# Reading a minibinder's interface, mutation by mutation

The surface this binder covers is made largely of loops, several carrying glycines, with a tyrosine and charged residues alongside. It belongs to a Knr4/Smi1-like domain-containing protein from Pseudomonadota. All structures and binding outcomes here are computed predictions, not laboratory measurements.

Target: MLDRKTLASRFTLNSAAQLQDIADIQSRISFVLPRAYMDFLSICNGLRASGGLALHEIGALLGRNEDYDVPVLLPDHFMIGDDSGGQAILIDRAGRLFEVGMGVMSPDGLELSADSLEDLLIDKQGLTLSERSD

Starting 67-residue binder: MKKKKMFEFLQRLFKIFKKIVKKFVKELISQGITEEEVHEIRHKLYPDFFKLMKKLIKKEEKEEEKQ

Co-folded model of the target and the binder:
């Protein structure tokens, strides 16, 4: 279970998203956001790690997904952040996290990063794939 | 074979671009640009690179249709 106190000890958090903003973004996209991601937004509207991980605030989500044609190129994923080094962070409908190169954006380039946001942020300490290869 | 060669080419271009962005960001930080400002700069650079890659893919697709 993610909670704001635990996340604040490791990450720089934005304020929690308003429930109306979460409903508004869901109404504007055909991708059904996983419950775990909506719960995360109700705790914080994005966050940054001291390393490369950045999870974007709601106001940026549509623009970022449009910038990379995610609904067309990766219709089973939704971009929710990046690694500050050219990898997009995406979530699927099951709540699994993936990375893909922003310059490529192809299913062939998708790599599973974590099984859930709790796995990514707690068990994997918010480390991106390149940060774990050490 | 043509699609595999294009994919490998785009991956090589992307690796080069990431190295250029990394050097650029190091210089900005050395000049006192904040991490927040650097974050915003990255979000301008990567979408523009992606748009260029899409143009290269579309150009190759048009040349294949003529053949």
């Amino acid at each position: 279970m993610l909670d704001r106190k635990t996340l604040a000890s490791r990450f720089t958090l934005n304020s929690a998203a308003q429930l109306q903003d979460i409903a508004d973004i869901q109404s504007r996209i055909s991708f059904v956001l996983p419950r775990a991601y909506m719960d995360f937004l109700s705790i914080c509207n994005g966050l940054r790690a001291s390393g490369g991980l950045a999870l974007h605030e709601i106001g940026a989500l549509l623009g970022r997904n449009e910038d990379y044609d995610v609904p067309v190129l990766l219709p089973d994923h939704f971009m929710i952040g990046d690694d500050s080094g050219g990898q997009a962070i995406l979530i699927d409908r099951a709540g699994r996290l993936f990375e893909v190169g922003m310059g490529v954006m192809s299913p062939d380039g998708l790599e599973l990063s974590a099984d859930s946001l709790e796995d990514l942020l707690i068990d994997k300490q918010g480390l991106t794939l390149s940060e774990r290869s050490d | 074979m043509k699609k595999k060669k294009m994919f490998e080419f785009l991956q090589r271009l992307f690796k080069i671009f990431k190295k250029i962005v990394k050097k650029f960001v190091k210089e900005l930080i050395s000049q006192g640009i904040t991490e927040e400002e650097v974050h915003e700069i990255r979000h301008k650079l990567y979408p523009d690179f992606f748009k260029l890659m899409k143009k290269l893919i579309k150009k190759e697709e048009k040349e294949e249709e003529k053949q």

The binder meets the target with two helices. Each step mutates the current lead, initially this starting design, and is judged against it.

## H43→Q and I57→V

Q: Binder H43, on helix 2, hydrogen-bonds to target R64 and D82, while I57 has no lasting contact. Would H43→Q with I57→V disrupt binding?

A: Yes, predicted binding suffers, and no reliable pose emerges. Glutamine can also hydrogen-bond, so the cause is unclear.

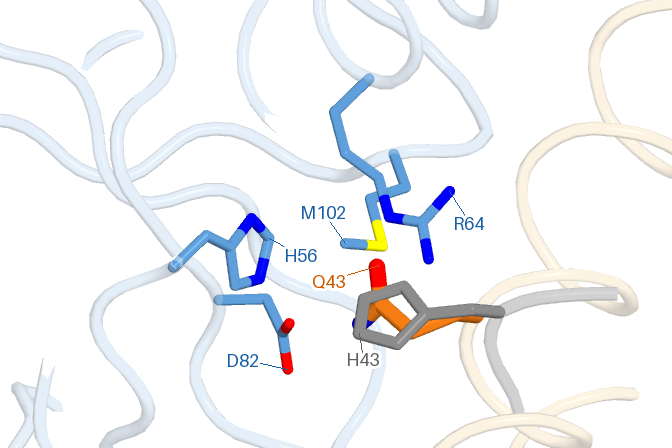
H43→Q overlaid on the earlier pose near target R64 and D82, with the old side chain gray, the new orange and target residues blue. Only one of the repeated predictions is pictured each time, with dashes for its possible hydrogen bonds; the text counts only contacts that most of the models share.

## F49→L and F50→M

Q: On helix 2, F49 rests on target G103, and F50 on Y68, D69, L73, G103 and M105. Does binding get worse or better with F49→L and F50→M?

A: Much worse, most likely. The binder finds no dependable placement, suggesting that greasiness alone cannot replace this pair of rings.

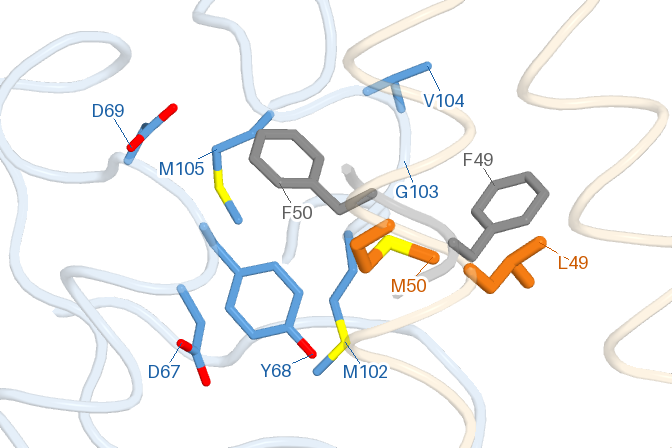
F49→L and F50→M near target Y68, G103 and M105.

## F7→Q, F14→Q and E36→W

Q: On helix 1, F7 contacts target V104, S106 and D108, and F14 covers G86 and G101 through G103. Helix 2's E36 grazes target R48. Is the F7→Q, F14→Q, E36→W variant a worse binder?

A: Yes, it is predicted to be worse, with an uncertain pose. Lost helix 1 packing or the bulky tryptophan could be responsible.

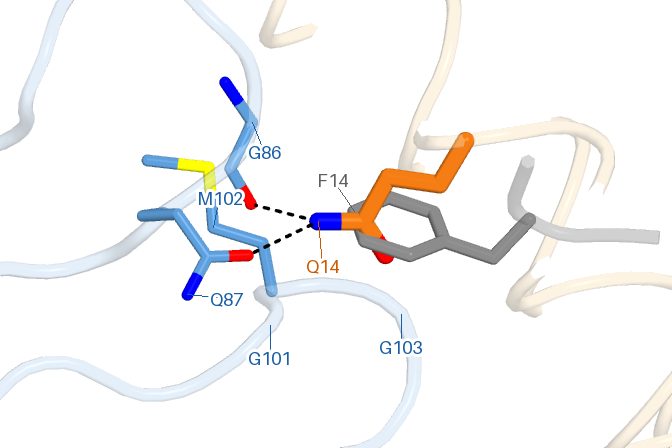
F14→Q near target G86, M102 and G103.

## H39→Y and P47→L

Q: On helix 2, H39 hydrogen-bonds to target R48, and P47 lies against D67 and Y68. Which way do H39→Y and P47→L shift affinity?

A: Upward; predicted affinity rises, and this becomes the current lead. Y39 hydrogen-bonds to target H56 and D82, although binder H43 loses its D82 bond. L47 keeps proline's partners and adds a backbone hydrogen bond to target Y68. Tyrosine's reach may help, as may removing a proline from a helix.

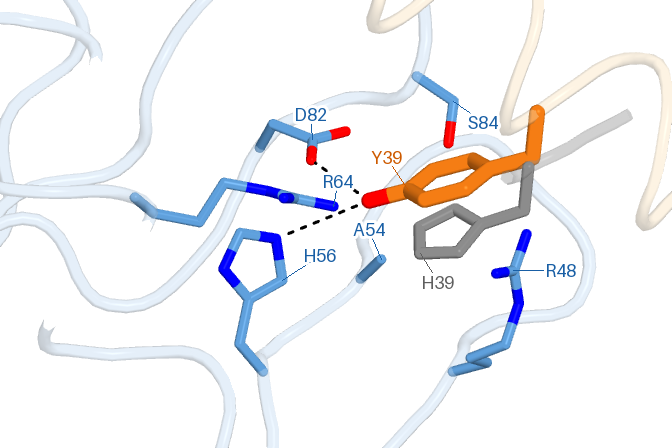
H39→Y near target H56 and D82.

## F14→A and F50→K

Q: F14 covers the target's G86 and G101 through V104, while F50 sits among Y68, L73 and M105. Would F14→A with F50→K disrupt binding?

A: Yes, severely, by prediction, leaving no trustworthy pose. Alanine probably leaves a gap, and lysine brings charge to a largely nonpolar patch.

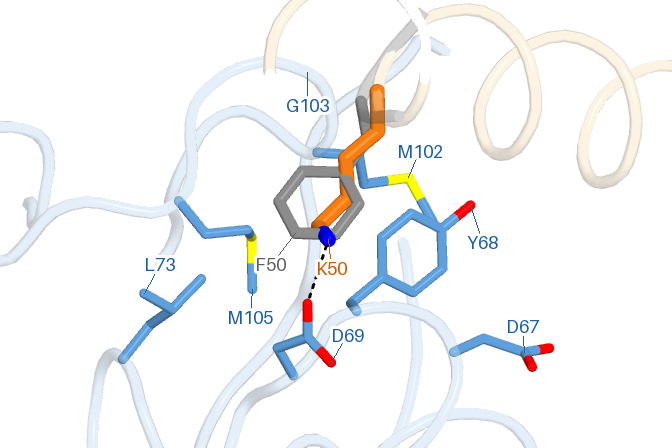
F50→K near target Y68, L73 and M105.

## F49→M and F50→E

Q: F49 touches target G103, beside F50 in the Y68 and L73 patch. Is binding worse or better with F49→M and F50→E?

A: Worse, most likely. M49 retains G103, and E50 hydrogen-bonds to the backbone of target V104 and M105 but loses D69 and L73. Those bonds may not repay the cost of burying a charge.

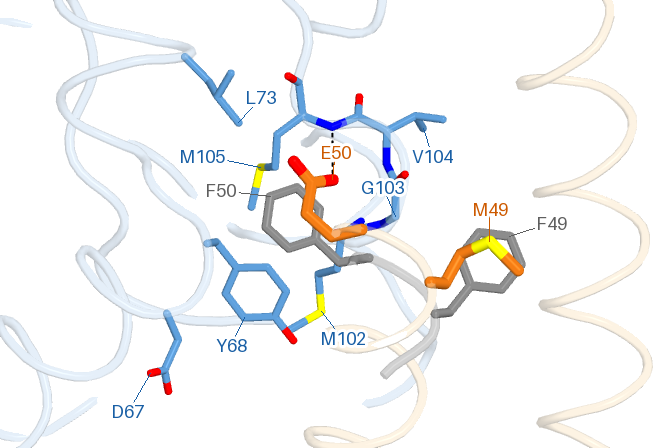
F49→M and F50→E near target G103, V104 and M105.

## Y46→T, L47→A and F50→I

Q: Along helix 2, Y46 lies on target G85 and G86, L47 on D67 and Y68, and F50 on Y68 and its neighbours. Does the Y46→T, L47→A, F50→I variant bind worse?

A: Yes, far worse in the model, which cannot place it reliably. Shrinking all three probably hollows out the binding face.

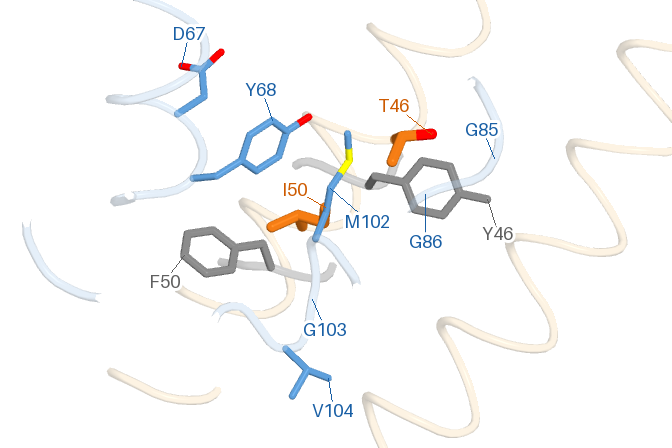
Y46→T and F50→I near target Y68, G85 and G86.

## F14→E and Y46→M

Q: F14 spans the target's glycine-bearing loops, and Y46 hydrogen-bonds to the target's G85 backbone. Where do F14→E and Y46→M move affinity?

A: In neither direction; predicted affinity is about unchanged, and the current lead stays. E14 hydrogen-bonds to the backbone of target M102 and G103, while M46 packs against G86 and M102. Exposed backbone apparently lets position 14 accept a polar group.

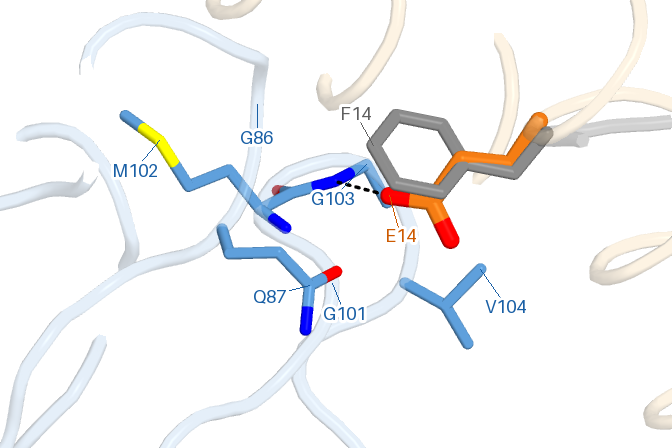
F14→E near target M102 and G103.

## K18→Q, R42→K and H43→Q

Q: K18, on helix 1, hydrogen-bonds to target Q87. On helix 2, R42 bonds to the target's S84 backbone and H43 to R64. Would K18→Q, R42→K and H43→Q disrupt binding?

A: No, predicted binding improves greatly, and all three are carried forward. Q18 keeps target Q87 and adds the G85 backbone, K42 keeps the S84 bond, and Q43 bridges R64 and D82. Amides both donate and accept hydrogen bonds, which may suit these sites. H43→Q also appeared in the first step, so its setting seems to matter.

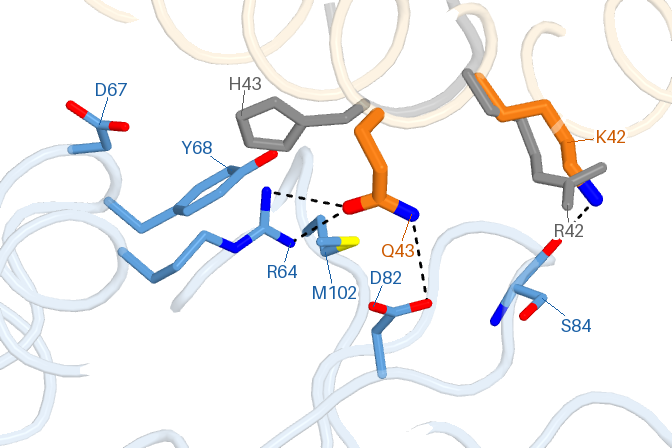
H43→Q and R42→K near target R64, D82 and S84.

## Y46→N and F50→R

Q: Y46 contacts target G85, G86 and M102, while F50 adjoins Y68 and L73. Do Y46→N and F50→R make binding worse or better?

A: Much worse, most likely. N46 holds only M102, R50 loses D69 and L73, and binder Q18 drops its hydrogen bonds. Poorer packing may loosen both helices.

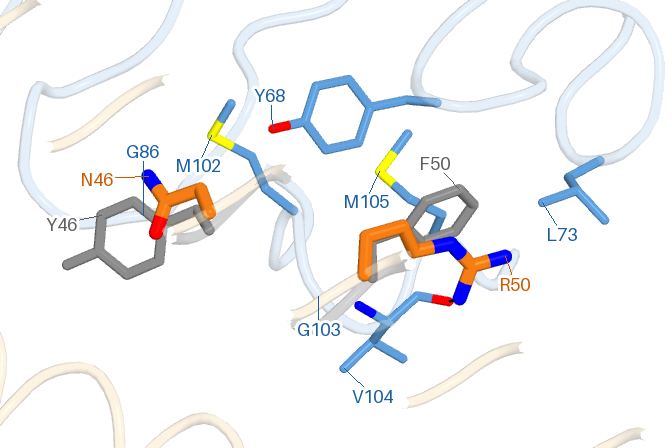
Y46→N and F50→R near target Y68, L73 and M102.

## K44→E and K58→E

Q: Neither K44 nor K58, on helix 2, keeps contact with the target. Is the K44→E, K58→E variant a worse binder?

A: No, it is predicted to be equivalent, and is not kept. The glutamates also stay clear of the target, which probably explains the tolerance.

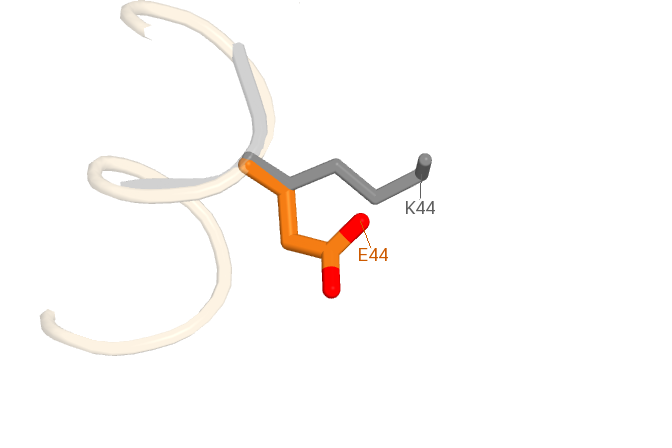
K44→E, with no target residue close enough to draw.

## F49→Q and F50→D

Q: F49 and F50 share target G103, with F50 also reaching L73 and M105. How do F49→Q and F50→D shift affinity?

A: Downward; predicted affinity drops. Q49 only brushes G103, and D50 retains just Y68 and G103. Aspartate seems too short and polar for this patch.

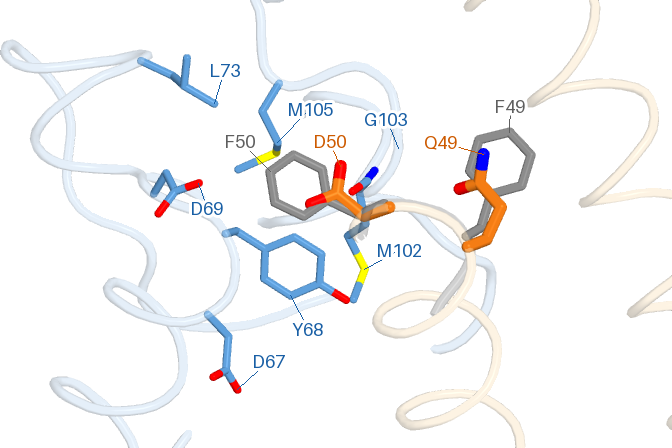
F49→Q and F50→D near target Y68 and G103.

## Q18→S, F50→V and K54→D

Q: Q18 bonds to target G85 and Q87, F50 packs beside Y68, and helix 2's K54 forms a salt bridge with D69. Would Q18→S, F50→V and K54→D disrupt binding?

A: Yes, predicted binding falls sharply, with no credible pose. Serine and valine may fall short of their partners, and aspartate could repel target D69.

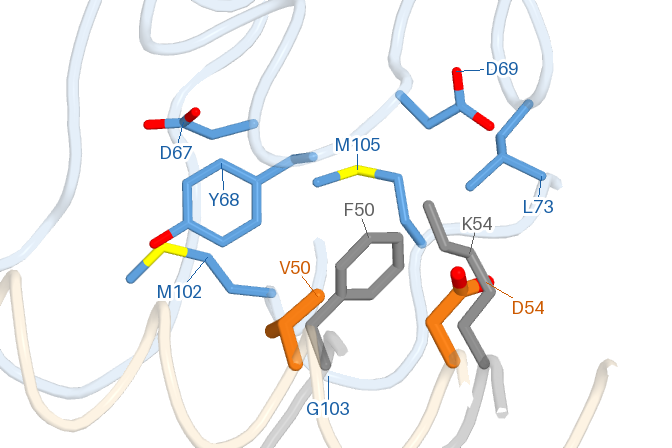
F50→V and K54→D near target Y68, D69 and L73.

## F14→Y and K42→R

Q: F14 packs against target G86 and G101 through V104, while K42 bonds to the S84 backbone. Is binding worse or better with F14→Y and K42→R?

A: Worse, most likely. Y14 gains a hydrogen bond to the target's G86 backbone and R42 keeps S84, but binder positions 14 and 46 both lose target M102. The added hydroxyl may disturb the fit, though arginine could contribute.

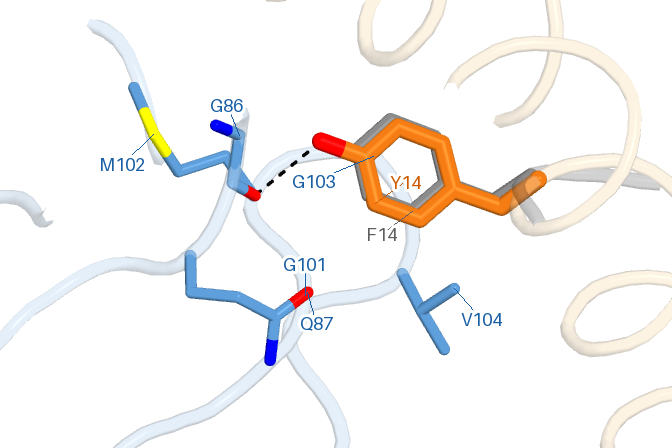
F14→Y near target G86 and M102.

## Y39→G and Q43→Y

Q: Y39 hydrogen-bonds to target H56 and D82, and Q43 to R64 and D82. Does the Y39→G, Q43→Y variant bind worse?

A: Yes, by prediction. G39 loses touch with the target, while Y43 packs against R64 and Y68 and bonds to D67. Abandoning target D82 is a plausible cost, as is glycine's weakening of the helix.

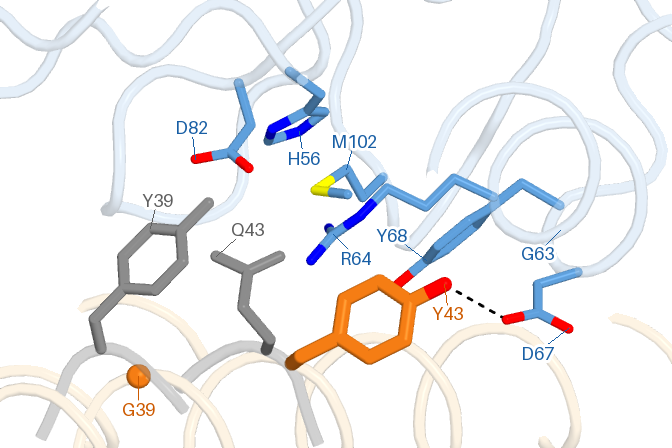
Y39→G and Q43→Y near target H56, R64 and D82.

## L10→V and F14→H

Q: On helix 1, L10 skims target V104, and F14 lies across the G86 and G103 loops. Which way do L10→V and F14→H move affinity?

A: Upward; predicted affinity rises, giving a new current lead. V10 settles against target V104. H14 preserves most of the packing while hydrogen-bonding to target Q87 and the backbone of G86 and G103. A compact polar ring seems well matched here, though valine may share the credit.

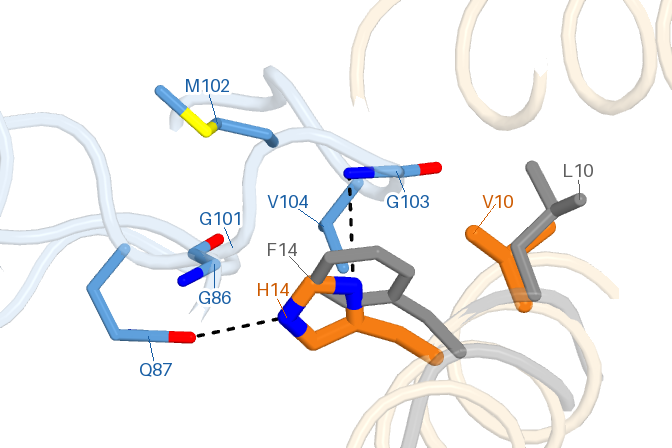
L10→V and F14→H near target G86, Q87, G103 and V104.

## I29→R and K54→Q

Q: Helix 1's I29 has no lasting contact, and K54 now only grazes target D69. Would I29→R with K54→Q disrupt binding?

A: No, predicted binding looks undisturbed, and the current lead stays. R29 remains uninvolved and Q54 just brushes target L73 and V104, so both positions appear peripheral.

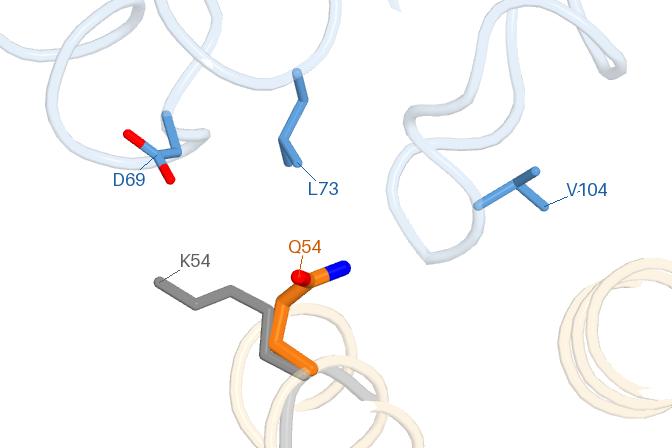
K54→Q near target D69, L73 and V104.

## Q18→R and F50→L

Q: Q18 bonds to target G85 and Q87, and F50 contacts Y68, L73, M102 and M105. Do Q18→R and F50→L make binding worse or better?

A: Much worse, most likely. R18 keeps the G85 bond, but it and binder H14 both lose their bonds to target Q87. L50 loses target L73 and M102. Either the broken network or the missing ring could be responsible.

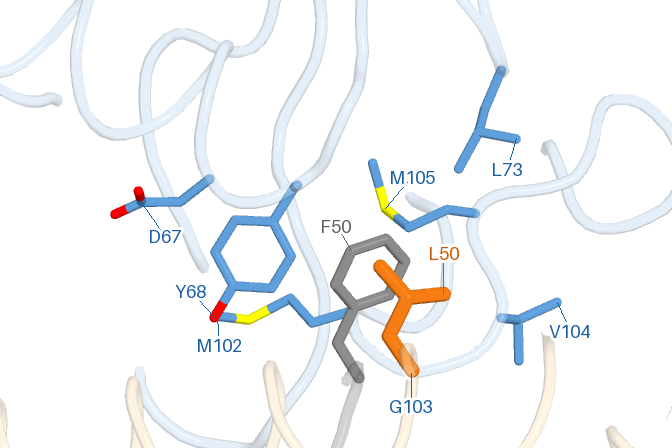
F50→L near target Y68, L73 and M102.

## The final design

The best design carries L10→V, F14→H, K18→Q, H39→Y, R42→K, H43→Q and P47→L, and is predicted to bind far better than the start.

Final binder: MKKKKMFEFVQRLHKIFQKIVKKFVKELISQGITEEEVYEIKQKLYLDFFKLMKKLIKKEEKEEEKQ

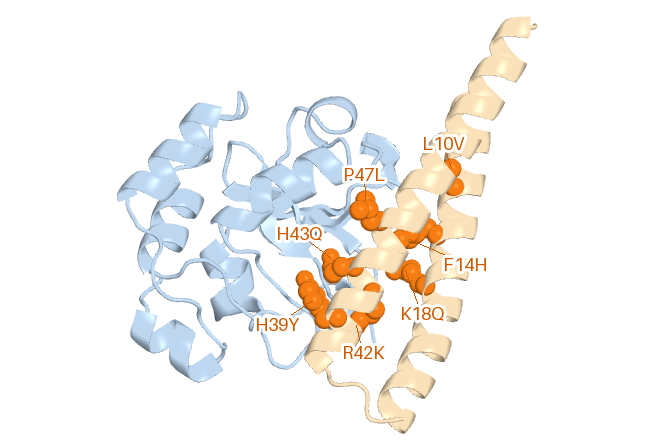
The final complex, with the target pale blue, the binder pale orange and side chains that differ from the start as orange spheres.

## What this target wants

The predictions favor a nonpolar core on helix 2: F50 against target Y68, L73, M102 and M105, supported by L47, F49 and a large side chain at 46. Every variant replacing F50 has weaker predicted binding, though each carries other mutations too.

Around that core, they favor side chains that hydrogen-bond to the target's loops and charged residues. Binder H14 and Q18 engage the target's G85 to Q87 stretch, Y39 and Q43 meet D82, and K42 reaches the S84 backbone. Binder F7 and V10 add packing on target V104.

The predictions argue against shrinking the core, putting charge at binder position 50, or giving up the bonds to target D82 and Q87. Binder positions 29, 44 and 58 appear freer to vary.